# Side chains at the interface of a minibinder and a cyanobacterial regulator

The target was the transcription regulator with HTH domain protein from Cyanobacteriota.

Target sequence: MTPTINSERYGELLSQYQPRVVKTEEENERFLAIVEELMARPELTPEEDAMFDLLVQLIETFEQEHYEIGRSTPQSIIHHLLDARGLSPSDLVPVLGSEEIVEAIVQEQAKISPEQAATLGKFFHVSASLFQ

Starting minibinder sequence: MTRAEIEAMKQAKIIFRAFLRESGGDLRYDNAVGFFERQIKETEKKYGITYTEQEKEDISVEYLLLYFQYANYVAANQ

Modelled complex:
């Protein structure tokens, strides 16, 4: 579905916000502030929603290029969840069945099966989709 | 992406950025989860809406993915 955008209204937003490929931290912070202000509104016009989506994409591109965001793997999520509960990988042995299975998963030597993801989701009280 | 997935991602980004702004540097998982739960309730009250359990789950997944990505970033830059 292609929403109908009023050209004059969208042009006013372009003039007001002057969206560009983000190249500096200062520009990124300015666009973040605009996005936060738009998000605080109870409703957005179709033109404002289009501007919001554009700004979000420009911000995401800058952040991916200029910050080394740590890769989120299922194993890293398991480590964080264990740490949050004060647990170690050995506490997953009763949950996943064997020390060998746990060690393989934790050391990224085996993929997490859908059944294992479901089991971990129940254990940690999170969606299994986090592990897939 | 479906419209529901797009909306979940937008809400998750709003909540996660608010968490970073308001956490006072307390980035523990339990604090992040508690913040999410409070923020969902505040949003429902503010806008007079009621999220379905599926909508809350969808938003929660996107929020936690942002949280874990940020936690990895912090660990890599220590």
């Amino acid at each position: 579905m292609t929403p109908t955008i009023n050209s004059e209204r969208y042009g006013e937003l372009l003039s007001q916000y002057q969206p560009r490929v983000v190249k500096t931290e200062e520009e990124n912070e300015r666009f973040l502030a605009i996005v936060e202000e738009l998000m605080a509104r109870p409703e957005l016009t179709p033109e404002e929603d289009a501007m919001f989506d554009l700004l979000v994409q420009l911000i995401e591109t800058f952040e991916q290029e200029h910050y080394e965001i740590g890769r989120s793997t299922p194993q890293s999520i398991i480590h964080h969840l264990l740490d949050a509960r004060g647990l170690s990988p050995s506490d997953l042995v009763p949950v996943l069945g064997s020390e060998e299975i746990v060690e393989a998963i934790v050391q990224e030597q085996a993929k997490i099966s859908p059944e294992q993801a479901a089991t971990l989701g129940k254990f940690f009280h999170v969606s299994a989709s986090l592990f897939q | 992406m479906t419209r529901a997935e797009i909306e979940a991602m937008k809400q998750a980004k709003i909540i996660f950025r608010a968490f970073l702004r308001e956490s006072g540097g307390d980035l523990r998982y339990d604090n992040a989860v508690g913040f999410f739960e409070r923020q969902i309730k505040e949003t429902e009250k503010k806008y007079g809406i009621t999220y379905t359990e599926q909508e809350k789950e969808d938003i929660s997944v996107e929020y936690l993915l942002l949280y874990f990505q940020y936690a990895n970033y912090v660990a890599a830059n220590q």

Every structure and change in binding described here was predicted by computation, and none was measured.

## Helix 3 and the neighbouring helix 2

Our first mutant, Q69M in the binder's third helix, left predicted affinity about where it was. The glutamine had only grazed target I69, G70 and S72, whereas methionine lay against target Y67 and made a backbone hydrogen bond with S72. Those new contacts brought no evident advantage, so the starting design remained the parent sequence.

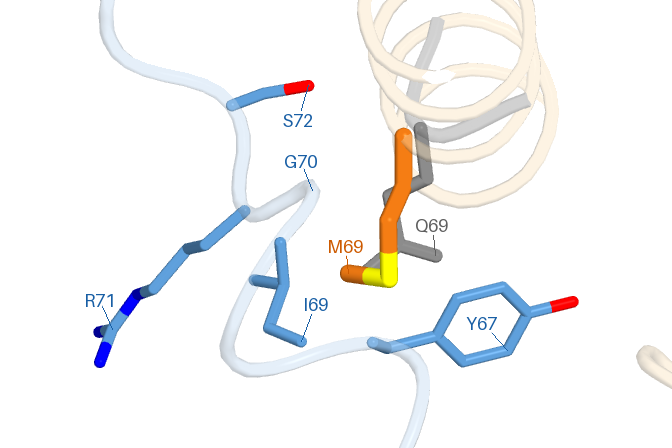
Binder edit Q69M, with the old side chain in gray, the new one in orange, and target Y67, I69, G70, R71 and S72 in blue. In every panel, a dashed line is a polar contact in that particular model; some don't hold up in repeat predictions, and the text doesn't count them.

One turn along the helix, Y73I also made little difference in silico. Tyrosine had rested on target E68 and I69; with the smaller isoleucine, the binder shifted and this position just brushed target E63 and I69. The aromatic ring seemed dispensable, but the edit was not kept.

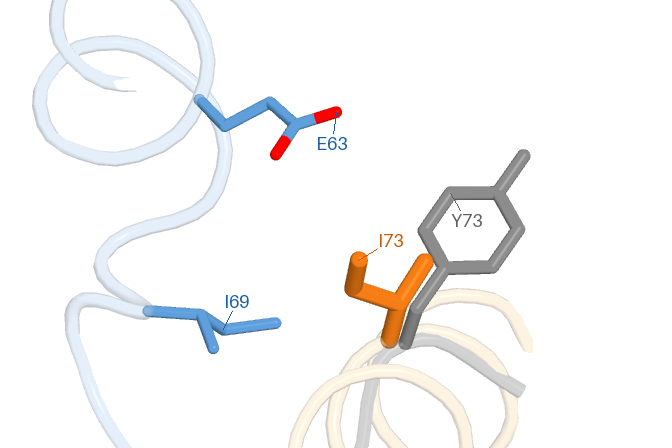
Y73I near target E63 and I69, with the old binder laid onto the new pose.

With F68I, the modelled interaction got weaker. This helix 3 phenylalanine had nestled against target I77, H80 and L81, and the mutant could not be placed on the target with confidence. A shorter, branched side chain probably could not cover the surface that the flat ring had covered.

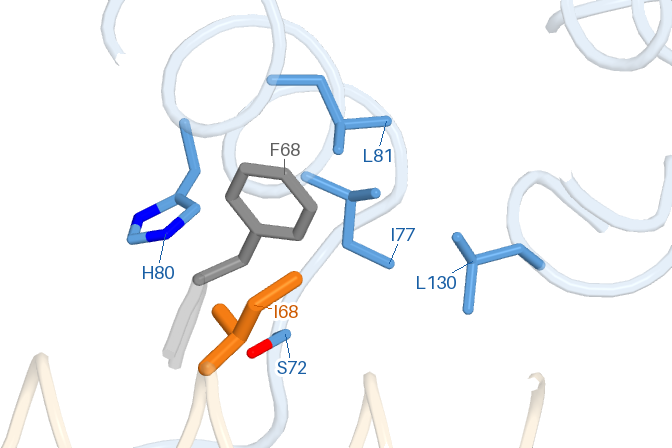
F68I among target S72, I77, H80, L81 and L130.

Over on helix 2, D30R was expected to reduce affinity. The aspartate had no consistent partner on the target, and the arginine mutant had no reliable bound structure. The edit reversed a charge, but the contacts did not explain the loss.

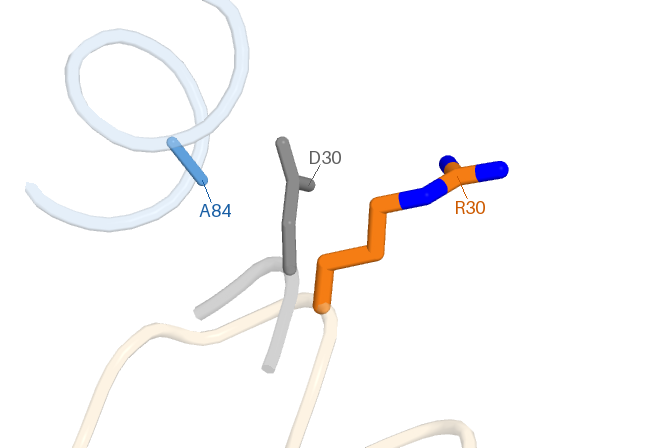
D30R, shown with target A84.

Back on helix 3, the double mutant E57R+N72S underperformed the parent sequence in silico. Binder E57 had leaned on target S127 and hydrogen-bonded to it, while binder N72 had hydrogen-bonded to target S76 and H80. With both changed, the binding mode became uncertain, and we could not assign the damage to either edit alone.

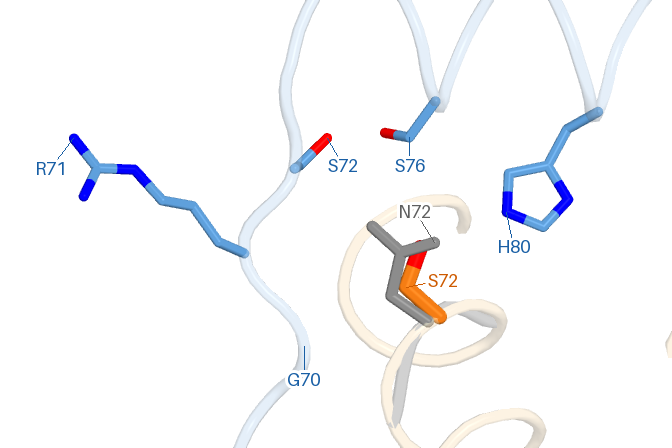
N72S near target S72, S76 and H80, with the mutant laid onto the earlier design's pose.

Predicted affinity fell sharply for E57W+Y73W. Bulky tryptophans replaced both the glutamate bonded to target S127 and the tyrosine lying on target E68 and I69. No dependable complex emerged. A lost hydrogen bond or crowding at either site could have been responsible.

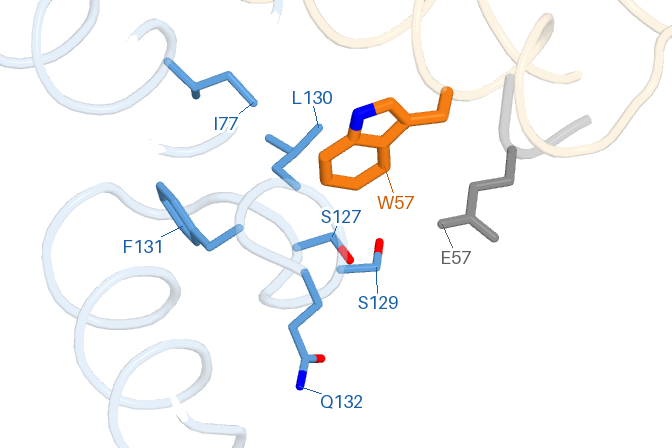
E57W beside target I77, S127, S129 and L130.

L65W, in the middle of helix 3, weakened the modelled interaction. Leucine had made a simple hydrophobic contact with target L130. The mutant's placement was unreliable, so we could only infer that a broad, rigid indole fitted that space poorly.

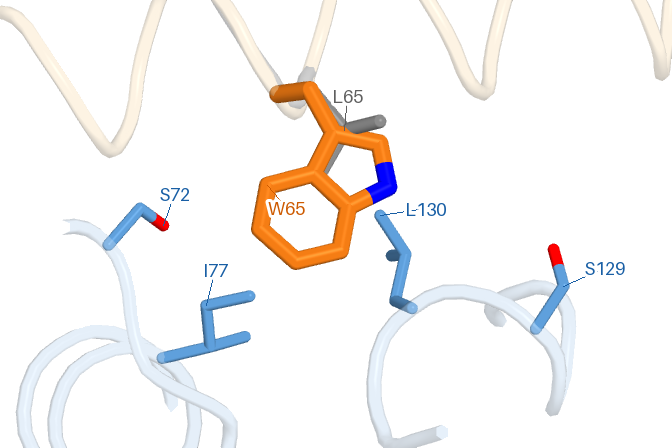
L65W near target S72, I77, S129 and L130, with the mutant laid onto the earlier design's pose.

The mutant F68M was expected to reduce affinity greatly. Like isoleucine, methionine gave no convincing bound structure in place of the ring's packing against target I77, H80 and L81. Notice that both replacements were hydrophobic, one branched and one flexible. Greasiness alone apparently did not satisfy this patch, and the aromatic shape seemed to matter.

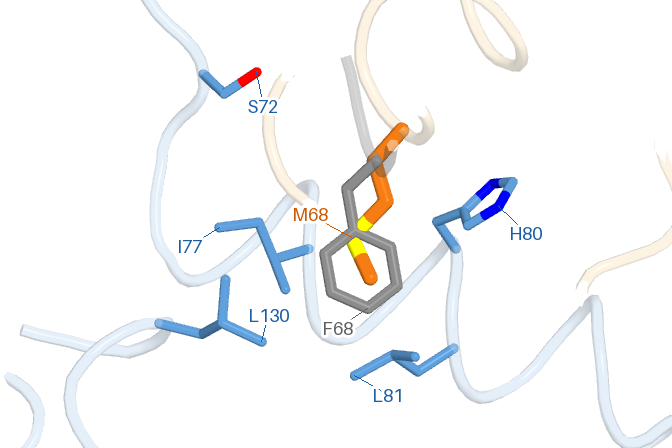
F68M surrounded by target S72, I77, H80, L81 and L130.

L65R performed about as well as the parent sequence in silico. Arginine preserved the leucine's contact with target L130 and added a hydrogen bond to the backbone of target S129, while binder N72 gained one to the backbone of target G70. Its flexible hydrocarbon stem could plausibly stand in for leucine where tryptophan could not. The parent sequence was still the starting design.

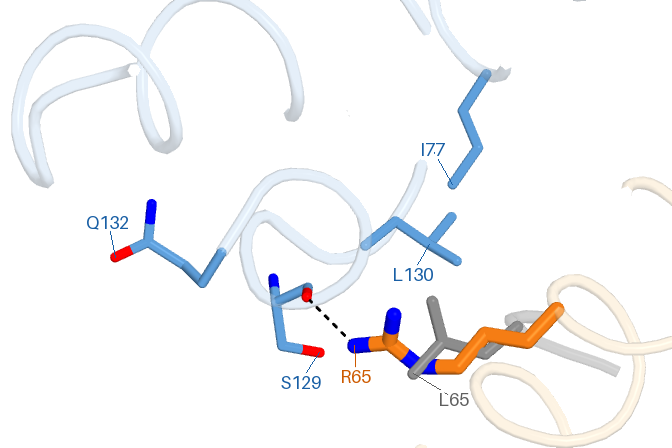
L65R alongside target I77, S129, L130 and Q132.

## Helix 3 at the target's S72 loop and H80

With Q69S, predicted affinity rose, and this mutant became the parent sequence. Serine, like glutamine, only skimmed target I69, G70 and S72, so the local contacts did not explain the gain. Farther away, binder R17 now met target Y67, and binder Y47 met target E37. Perhaps a smaller residue beside the loop let the whole binder settle differently.

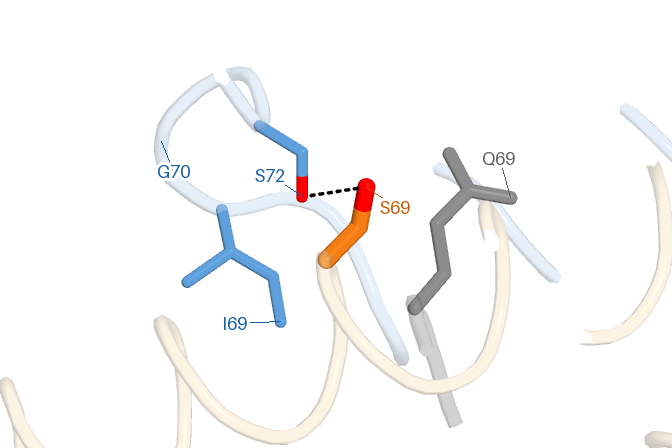
Q69S beside target I69, G70 and S72.

At the same position, S69V underperformed in silico and was dropped. Serine's light touch on target I69, G70 and S72 gave way to an uncertain binding mode. Valine is only a little larger, but it is branched and has no hydroxyl, and either feature may have suited the loop's polar backbone poorly.

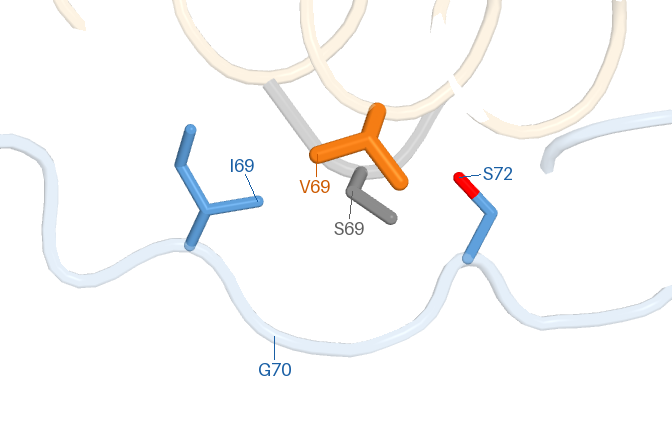
S69V next to target I69, G70 and S72.

The pair A71L+N72D was expected to enhance affinity, and both edits were carried forward. Alanine had scarcely reached target H80, whereas leucine packed against it. In the parent sequence, binder N72 had hydrogen-bonded only to target H80; aspartate bonded to target S72, S76 and H80 and also pressed against that S72. Binder S69 picked up a hydrogen bond to the backbone of target S72 as well. A carboxylate is a good partner for serine hydroxyls and histidine, but this mutant could not divide the credit between the two edits.

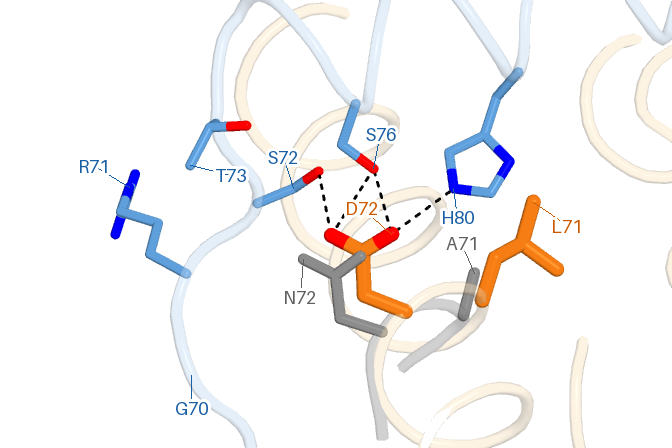
A71L+N72D with target G70, R71, S72, T73, S76 and H80.

## Helix 3 between target L130 and S76

The modelled interaction got stronger with L64Y, which joined the parent sequence. Tyrosine sat against target L130, just as leucine had, and the contact changes lay elsewhere. Binder Q11 and Y47 gained hydrogen bonds to target E36, and binder K13 came to rest on target E63. Meanwhile, binder I14 lost its packing with target V35, as did binder R21 with target E29. The larger ring may have adjusted how the binder was seated.

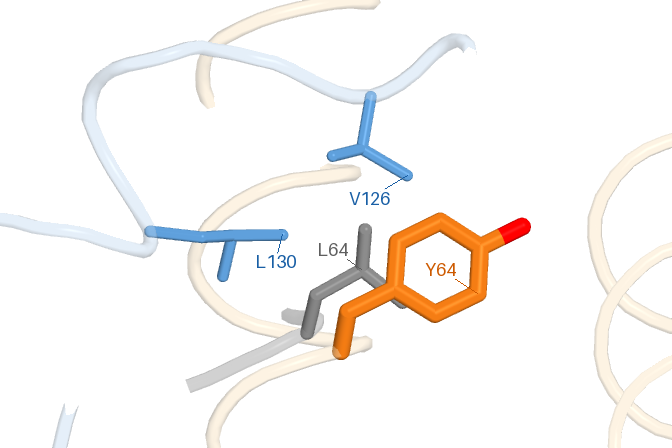
L64Y near target V126 and L130.

D72S sent predicted affinity down steeply. Serine kept the hydrogen bonds to target S76 and H80 but lacked the aspartate's bond to target S72. Binder Y47 also lost its bond to target E36, and a new one from binder S69 to the backbone of target G70 did not compensate. Here position 72 changed alone, which suggested that the aspartate's reach or charge mattered in its own right.

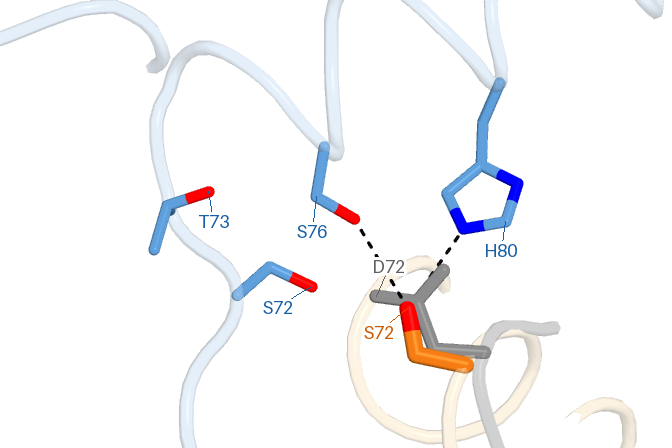
D72S facing target S72, T73, S76 and H80.

L65R came up again, now in the updated parent sequence, and it underperformed badly in silico. Arginine still hydrogen-bonded to the backbone of target S129, but it no longer reproduced the leucine's packing on target L130, and its positive charge lay close to target R71. Lost packing and repulsion could explain why a formerly neutral edit had become costly. The effect of a side chain depended on the sequence around it.

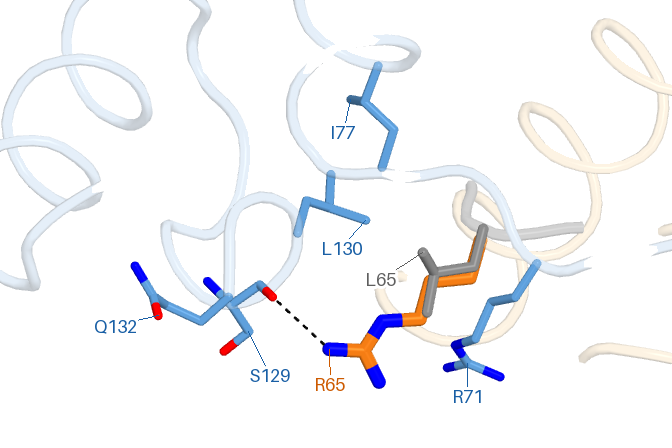
L65R with target R71, I77, S129, L130 and Q132.

## Helix 1 and the loop-facing side of helix 3

Near the start of helix 1, R3V was expected to reduce affinity. Arginine had formed salt bridges with target D49 and D53 and had lain against F52, while the short, uncharged valine held no lasting contact. The binder shifted, its E7 and K10 came away from target M39, and K10 lost its salt bridge to target E60. R3 appeared to anchor this end of the helix, and it stayed.

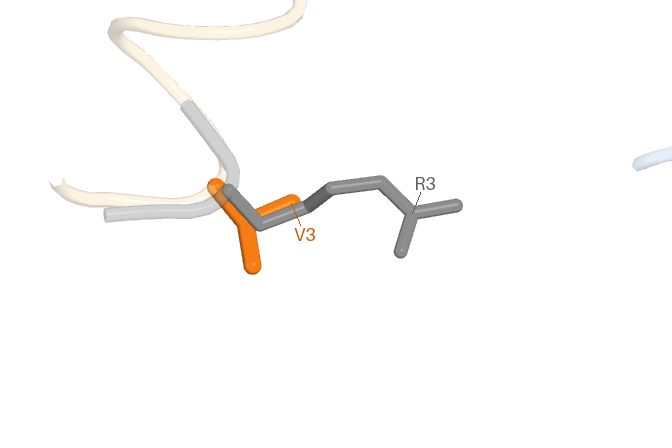
R3V, with the old binder laid onto the new pose and no target residue close enough to be drawn.

On helix 3, S69D lowered predicted affinity. Aspartate retained serine's hydrogen bond to the backbone of target S72, bonded to that residue's side chain too, and added packing and a salt bridge with target R71. Locally that looked attractive. However, binder D72 lost its own bond to target S72, and packing disappeared between binder K13 and target E63 and between binder E57 and target S127. The neighbouring aspartates may have competed for one partner, and serine was retained.

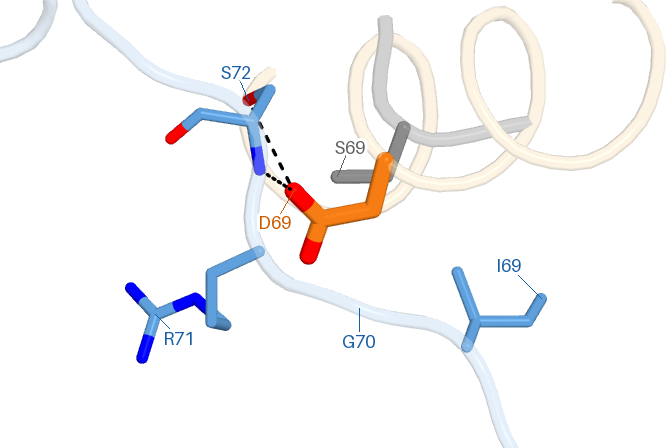
S69D beside target I69, G70, R71 and S72.

With D72H, the modelled interaction got much weaker. Aspartate had been hydrogen-bonded to target S72, S76 and H80, and the histidine mutant had no trustworthy placement. A bulkier, largely neutral ring presumably could not do the carboxylate's job, in keeping with the loss seen for serine.

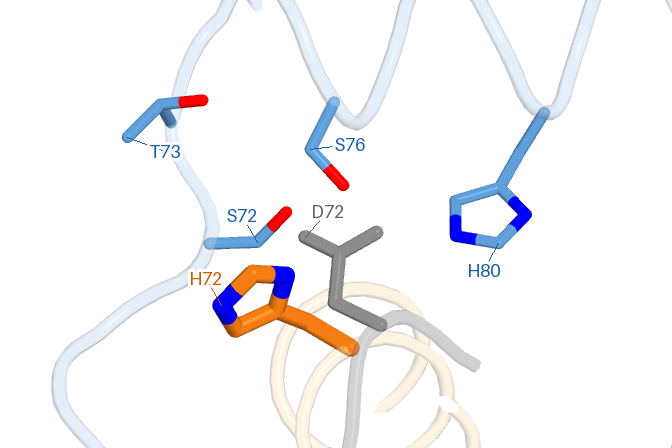
D72H among target S72, T73, S76 and H80.

K10M, on helix 1, outperformed the parent sequence in silico and was kept. Lysine had stretched across target V35, M39 and V56 and formed a salt bridge with E60. Methionine gave up the salt bridge but packed against all of those residues. The site was mostly hydrophobic, so removing a charge from it was probably worth more than the ion pair.

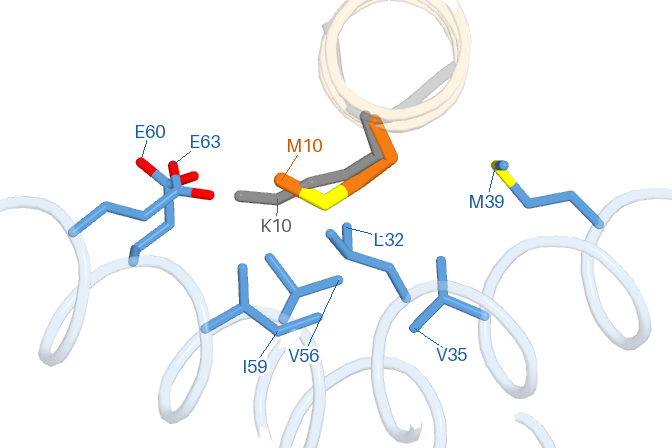
K10M with target L32, V35, M39, V56, I59, E60 and E63.

## The whole interface

The best design carried K10M+L64Y+Q69S+A71L+N72D, and its predicted affinity was far above that of the starting design.

Its sequence: MTRAEIEAMMQAKIIFRAFLRESGGDLRYDNAVGFFERQIKETEKKYGITYTEQEKEDISVEYYLLYFSYLDYVAANQ

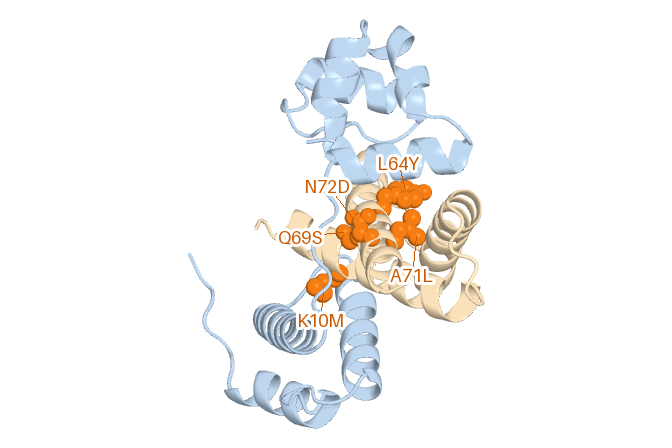
The whole final complex, with the target in pale blue, the binder in pale orange, and side chains that differ from the start as orange spheres.

So what did this target want from a binder? Along helix 1, the predictions favored a hydrophobic centre flanked by positive charges. Binder M10 lay on target V35, M39 and V56, with binder I6 and I14 packing on either side. Binder R3 paired with target D49 and D53, and binder K13, R17 and R21, which were never varied, formed salt bridges with target glutamates.

Along helix 3, they favored phenylalanine at binder position 68 against target I77, H80 and L81, with tyrosine at 64 and leucine at 65 over target L130. Beside the target's loop, they preferred a small serine at 69 and an aspartate at 72 that reached target S72, S76 and H80. Leucine at 71 accompanied that aspartate but was never tested alone.

The predictions argued against aliphatic or sulfur-bearing replacements for binder F68, serine or histidine at 72, valine or aspartate at 69, and valine at 3. They also disfavored arginine at 30, tryptophan at 65 and, once the surrounding residues had changed, arginine at 65. Binder E57 was replaced only in double mutants, both of which underperformed, so keeping it was the cautious choice. Throughout, the predictions favored side chains that suited their surroundings, even over ones that offered an extra salt bridge.